Target, the Flavodoxin-like domain-containing protein from Ligilactobacillus pobuzihii: MIAVRYSSKSGNTEKVANLIGEKLGVKAASIEEPLPDKADKLYLGGAVHGKMYADLRKYAEKIDPSQVDEVFMFGTSGGAFSIKTEFTKALDKSGVKIGDESLFLHGFAPKIKADLNDKQVEELTAFVDATK

Starting nanobody, numbered sequentially along the chain: QVQLQESGGGLVQAGGSLRLSCAASGSISGINELDWDRQAPGKQRELVATIISDGSTGYADSVKGRFTISRDNAKNTVYLQMNSLKPEDTAVYYCNAFYIDDDDKEYPYWGQGTQVTVSS

Predicted starting complex, target first:
Amino acid sequence: MIAVRYSSKSGNTEKVANLIGEKLGVKAASIEEPLPDKADKLYLGGAVHGKMYADLRKYAEKIDPSQVDEVFMFGTSGGAFSIKTEFTKALDKSGVKIGDESLFLHGFAPKIKADLNDKQVEELTAFVDATK
Amino acid sequence: QVQLQESGGGLVQAGGSLRLSCAASGSISGINELDWDRQAPGKQRELVATIISDGSTGYADSVKGRFTISRDNAKNTVYLQMNSLKPEDTAVYYCNAFYIDDDDKEYPYWGQGTQVTVSS
């Protein structure tokens, strides 16, 4: 089973999560939605606006490795920076396997909803194809 | 509550330079992200430049190497130095600030915008 979960208050990370879910044939949901009893793959993402949000960090730290086999990180940010290092540290605390591929898209200002451009859609598609 | 006011916009010939300023009514030293966005007629608003709390910067591909964002916390001011301007840079430019507290509550602050027009 594959799950897609996001922490987003601005809507940009939610949009990315929904596109990932669409290409995987699953419904994306917020991190408040329970996971299935067993998830082979969890696509987990959040926004980056100067720091990793505490709700995503706490969620990542508490993932049960017996319930989730592998996590693929994704996120959105304004500039060419990401929460990958902080995200990895949080996931390492739970002991879950971290997938080799991740997707961090840029150009997303806080509280400004923006569409993905063609290059970003290609990056997202390649990420899903490499990880599914 | 922080209020942001942009200045320094205007009309400039292609190849010219402008420096935008964004004066804040309060301290910006604790702000997580400070941005310059722009919106051209008929286009969606896009991020131009960002500076985050650790001093790291980011730029849209279309402005890399031409635009520089900076902040002066003592003056509570954010700057955008725009060099080698092109007609495609014509837009209303907005300064934005974004604070996220320890409970993940978001406090966005928006400027009113300043017009930049680049003539060919």

All structures and changes in binding described here were computed, not measured.

## Design 1

With E33H, F98R and E106Y introduced, the prediction was looser binding. In the starting binder, which remained the baseline, E33 hydrogen-bonded to target H49, F98 lay against H49, P110 and K111, and E106 formed a salt bridge with K111. The variant could not be placed reliably, but losing acids and adding arginine near a lysine probably hurt.

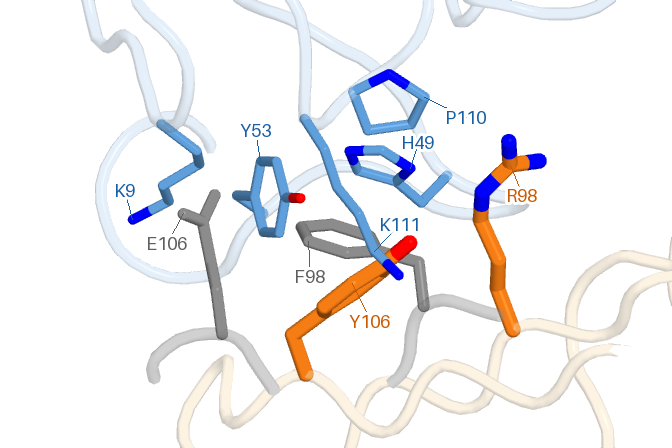
F98R and E106Y near target H49, Y53 and K111, with old side chains gray, new ones orange and target residues blue. In every panel, a dashed line is a polar contact in that particular model; the description keeps to bonds found in a majority of the models.

## Design 2

As for N32H, E33L and F98S, the binder ended up with worse predicted binding. Its pose was uncertain, though leucine could not replace E33's hydrogen bond to target H49, and serine offered little in place of F98's ring.

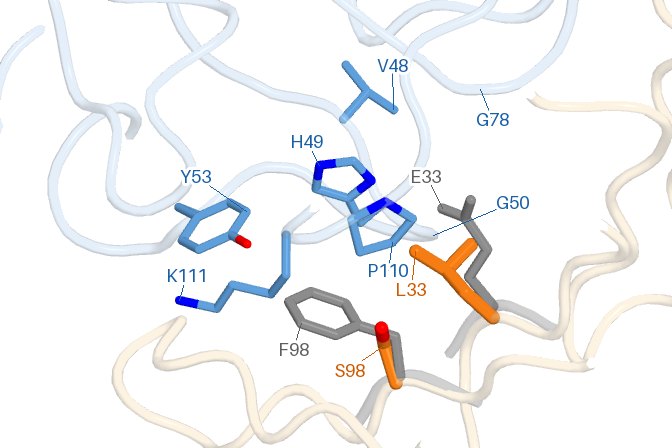
E33L and F98S, laid onto the earlier design's pose, near target H49, P110 and K111.

## Design 3

Once G58Y was introduced, the modelled interaction persisted about unaltered. This CDR2 tyrosine rested on target G79, H106 and G107, where glycine had only grazed G79 and A80. However, binder D101 lost its backbone hydrogen bond to target K51, perhaps offsetting the gain. The mutation was not kept.

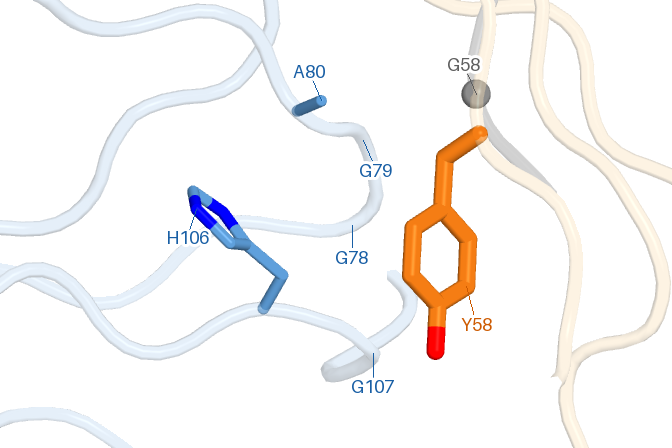
G58Y beside target G79, H106 and G107.

## Design 4

Swapping in D35E and D102N left an about equally good binder in the prediction, and neither was kept. Both aspartates had been marginal, D35 near target A109 and P110, and D102 near K51 and A54. There may have been little to lose, although no dependable pose emerged.

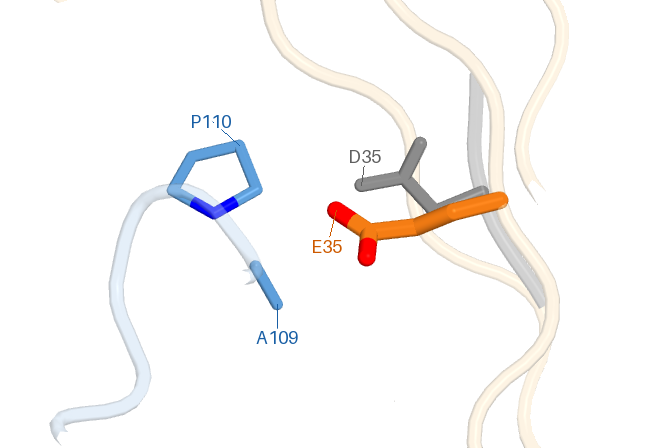
D35E near target A109 and P110.

## Design 5

Introducing D104E gave looser predicted binding. In CDR3, D104 had hydrogen-bonded to the backbone of the target's helical A54 and D55, despite D55's like charge. The new geometry was unclear, but since the charge was preserved, the extra length was the likely problem.

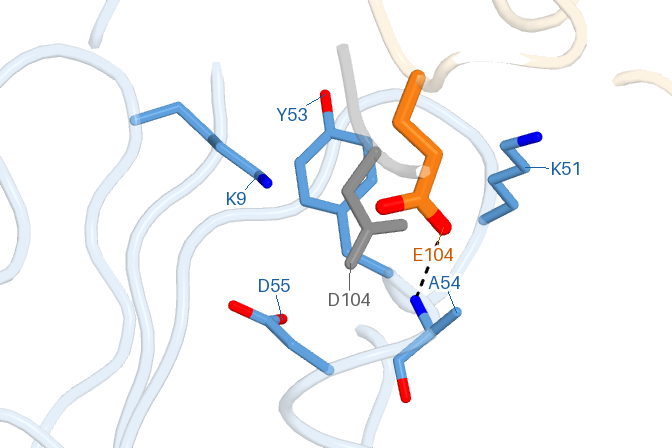
D104E near target Y53, A54 and D55.

## Design 6

With D104T, the binder also ended up binding worse in the model, again without a trustworthy pose. Threonine removed the like charge next to target D55 but lacked the carboxylate. Both results suggested that the backbone hydrogen bonds needed aspartate's particular reach and chemistry.

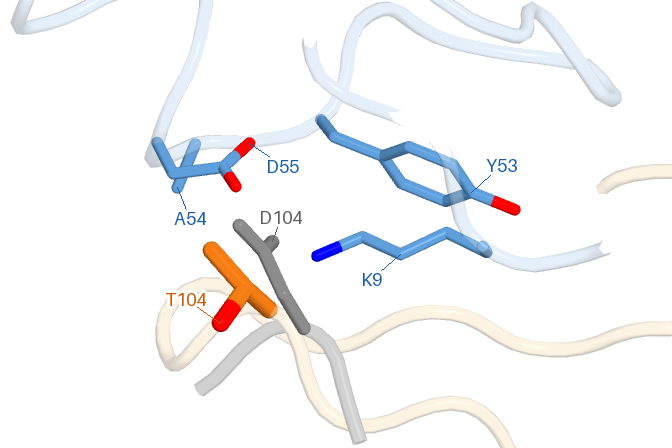
D104T near target Y53, A54 and D55.

## Design 7

Once D35Y was introduced, the predicted interaction strengthened. Where the CDR1 aspartate had hardly reached target A109 and P110, tyrosine packed against both and hydrogen-bonded to the P110 backbone. A ring with a polar tip apparently suited this nonpolar loop and its accessible backbone. This became the baseline.

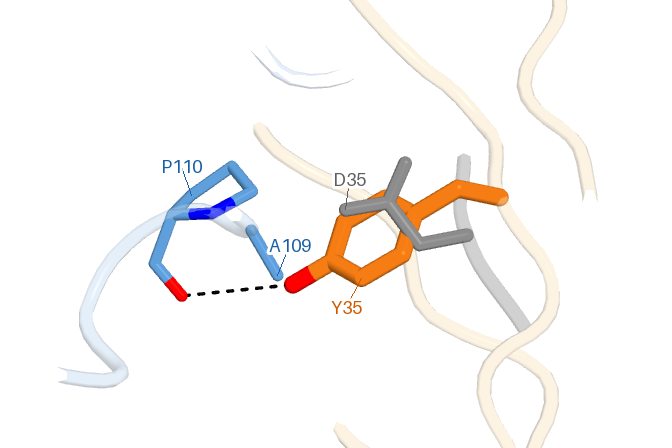
D35Y against target A109 and P110.

## Design 8

Swapping in T57P and I100F made a far stronger predicted binder, and both were carried forward. In CDR3, F100 retained isoleucine's contacts with target H49, K51 and Y53, including the backbone hydrogen bond to K51, and added M52. P57 stayed peripheral. Binder T50 also gained contact with target F81, while D101 lost its backbone bond to K51. The broader ring was the likelier contributor, though it was not tested alone.

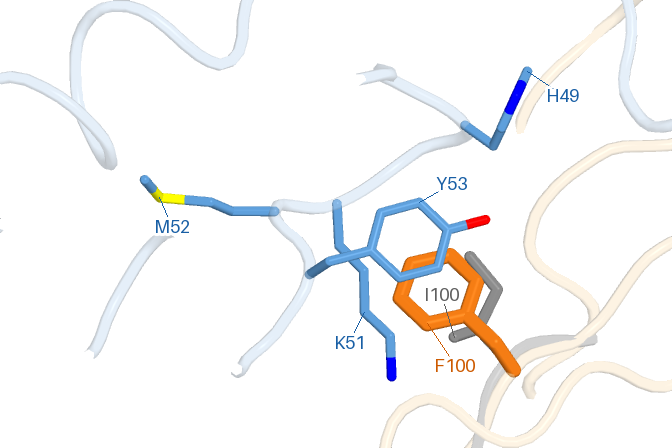
I100F among target H49, K51, M52 and Y53.

## Design 9

With Y35F, S56A and P108T introduced, the model showed looser binding, so the baseline stood. F35 still lay on target A109 and P110 but lost the hydrogen bond and the baseline's contact with I112. Binder positions 56 and 108 slackened against target F81 and K111 respectively, and F98 lost K111. A new hydrogen bond from binder N32 to the target H49 backbone apparently could not compensate.

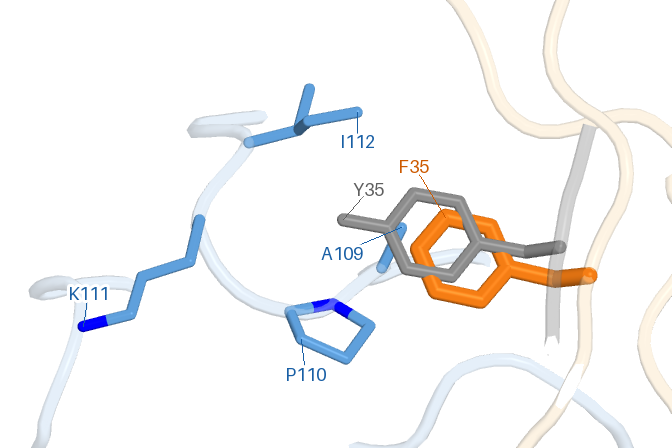
Y35F beside target A109, P110 and I112.

## Design 10

As for Y35R, S56D and P57I, predicted binding ended up far worse. No convincing pose was found. Plausibly, charged side chains were poor replacements for Y35 on target P110 and I112, and for S56 on target F81.

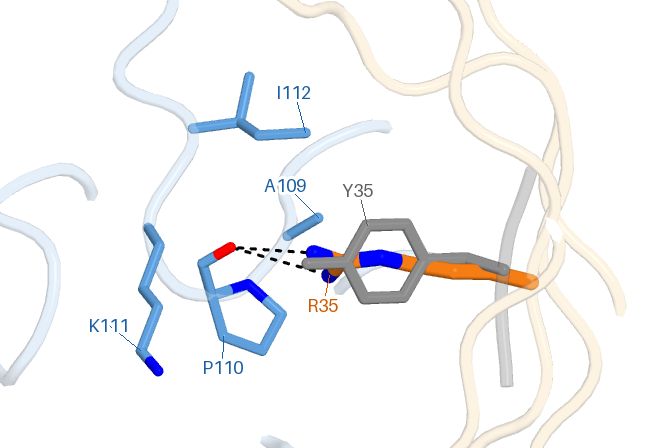
Y35R near target A109, P110, K111 and I112.

## Design 11

Once N32D, P57T and P108L were introduced, the computed interaction strengthened, giving a new baseline. N32 had only brushed the target's H49–K51 loop, whereas D32 formed a salt bridge with K51. L108 lay on target K111 as proline had, the restored T57 remained peripheral, and F100 lost contact with target H49. The charge pair was the most obvious explanation, but it was not isolated.

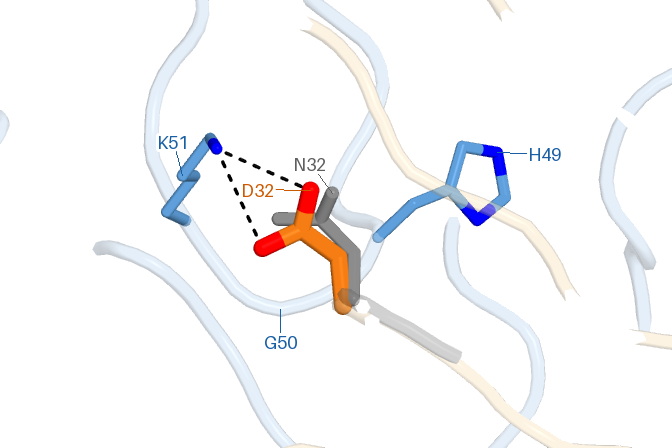
N32D beside target H49, G50 and K51.

## Design 12

Swapping in T50P, I52L and E106P left a far weaker predicted binder with no reliable placement. In the baseline, T50 and I52 both leaned on target F81, while E106 hydrogen-bonded to Y53 and paired with K111. Proline could make neither of those polar interactions, and the prolines may also have distorted the binder's backbone.

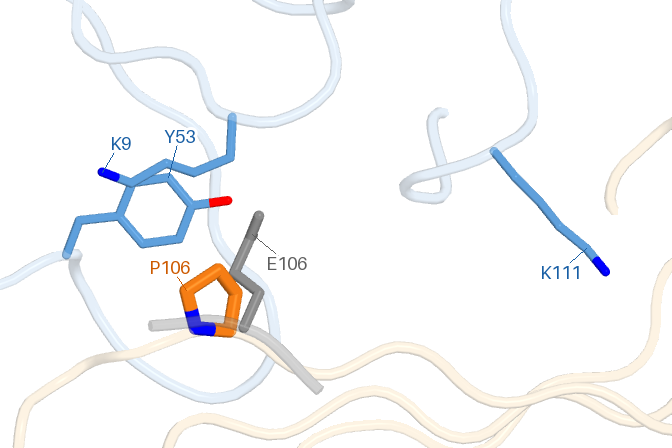
E106P near target K9, Y53 and K111.

## Design 13

Introducing the reversions D32N and F100I gave much looser predicted binding. The salt bridge to target K51 disappeared, and position 100 regained H49 but lost M52 and its backbone bond to K51. Binder T50 and I52 lost target F81 and G50 respectively, although binder D54 picked up F81. This supported D32 and F100 as a pair without separating their contributions.

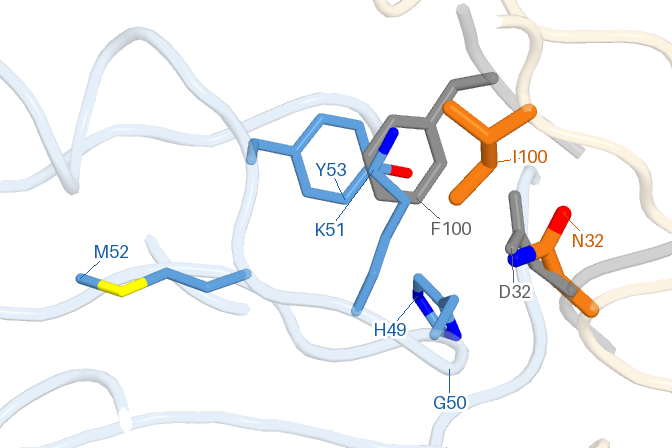
F100I and D32N along target H49, G50, K51, M52 and Y53.

## Design 14

With Y35D, F98A and F100I, the binder was predicted to bind far worse. Its orientation was uncertain, but the mutations removed the aromatic rings that had covered target P110, H49 and M52, probably stripping away much of the packing.

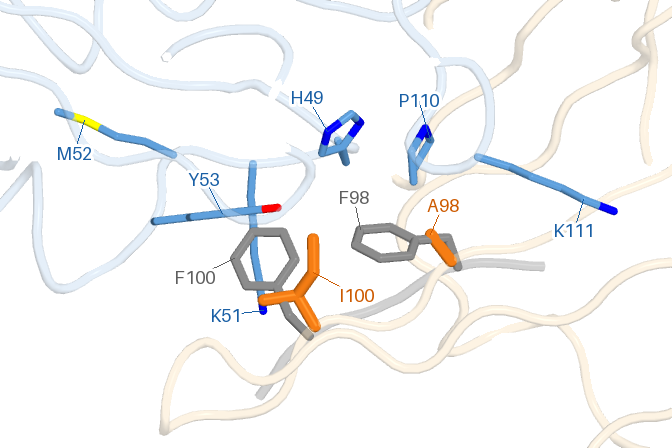
F100I and F98A near target H49, M52, Y53 and P110.

## Design 15

Once F100W and D104L were introduced, the modelled interaction weakened greatly. Tryptophan still touched target K51, M52 and Y53 but lacked the backbone hydrogen bond, and leucine lost the bonds to the A54 and D55 backbone. Binder D32 and E106 also stopped packing against target K51 and Y53 respectively. Given the earlier losses at position 104, tryptophan's bulk could not be singled out.

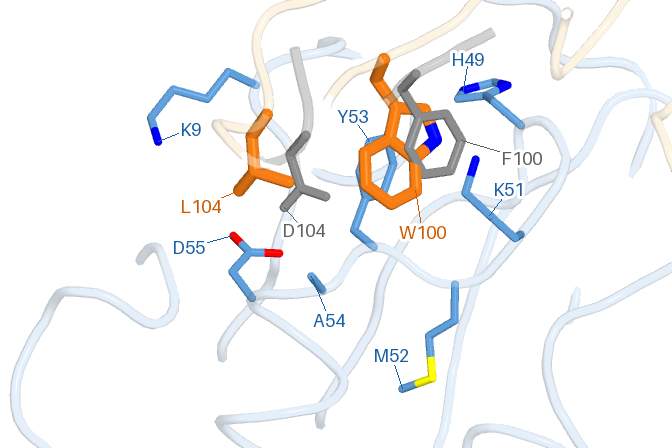
F100W and D104L near target K51, M52, Y53, A54 and D55.

## Design 16

Swapping in D32S, Y35S and T50R left a much weaker binder in the prediction. S32 lost the salt bridge to target K51, and S35 made no lasting contact. R50 kept target G78 but lost F81, as did binder S56. The serines were presumably too small, and arginine may have been awkward beside F81.

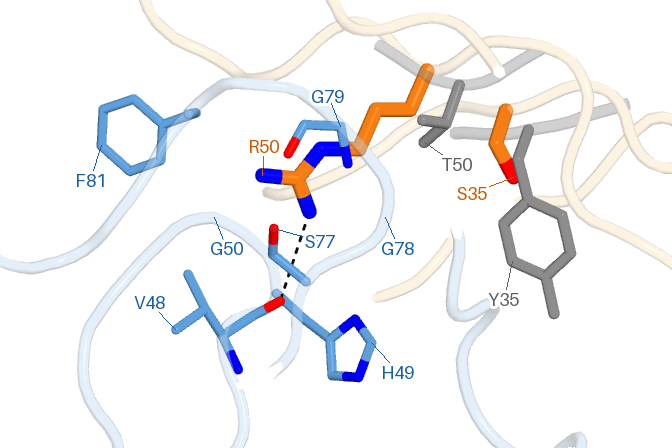
T50R and Y35S, with target residues including H49, G78 and F81.

## Design 17

Introducing F98M alone gave far looser predicted binding. The variant had no well-defined pose, but methionine is also hydrophobic, so the result suggested that target H49 and P110 needed a flat, rigid ring. That fitted the losses in designs carrying arginine, serine or alanine here.

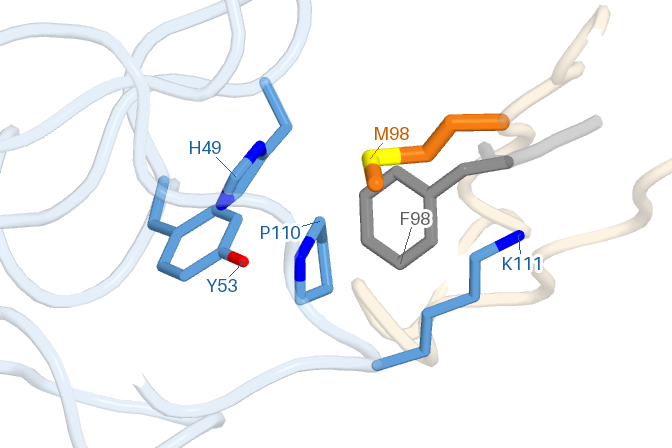
F98M near target H49, Y53, P110 and K111.

## What the predictions favored

The best overall was design 11, carrying N32D, D35Y, I100F and P108L: QVQLQESGGGLVQAGGSLRLSCAASGSISGIDELYWDRQAPGKQRELVATIISDGSTGYADSVKGRFTISRDNAKNTVYLQMNSLKPEDTAVYYCNAFYFDDDDKEYLYWGQGTQVTVSS

Its predicted binding was far better than the start's, with a moderately confident interface.

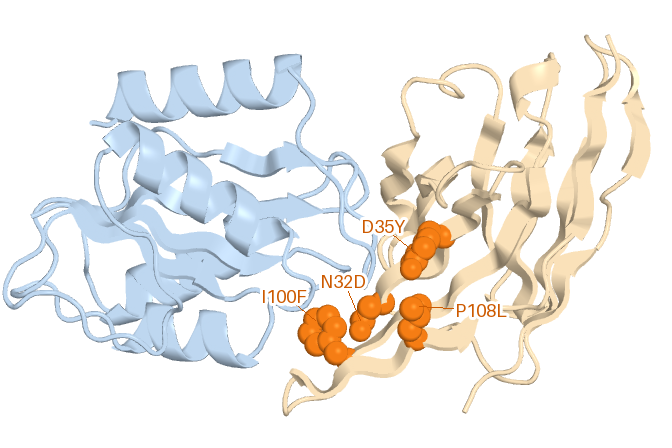
The final complex, with the target pale blue, the binder pale orange and side chains that differ from the start as orange spheres.

The predictions favored aromatic binder residues on the target's loops: Y35 on A109, P110 and I112 with a backbone hydrogen bond, F98 on H49 and P110, and F100 along K51, M52 and Y53. Single mutations supported Y35 and F98, while the evidence for F100 came from combinations.

Around those rings, the favored binder placed acids at specific partners: D32 at target K51, E33 at H49, E106 at Y53 and K111, and the short D104 at the A54 and D55 backbone. Only D104 among these was tested alone. Uncharged L47, T50, I52 and S56 covered the surface around target G78 and F81, and L108 rested on K111.

The changes to avoid, by these predictions, were replacing the rings with small, flexible or charged side chains and altering D104. More tentatively, the same went for removing the other acids or adding charge or proline at binder positions packed against target F81.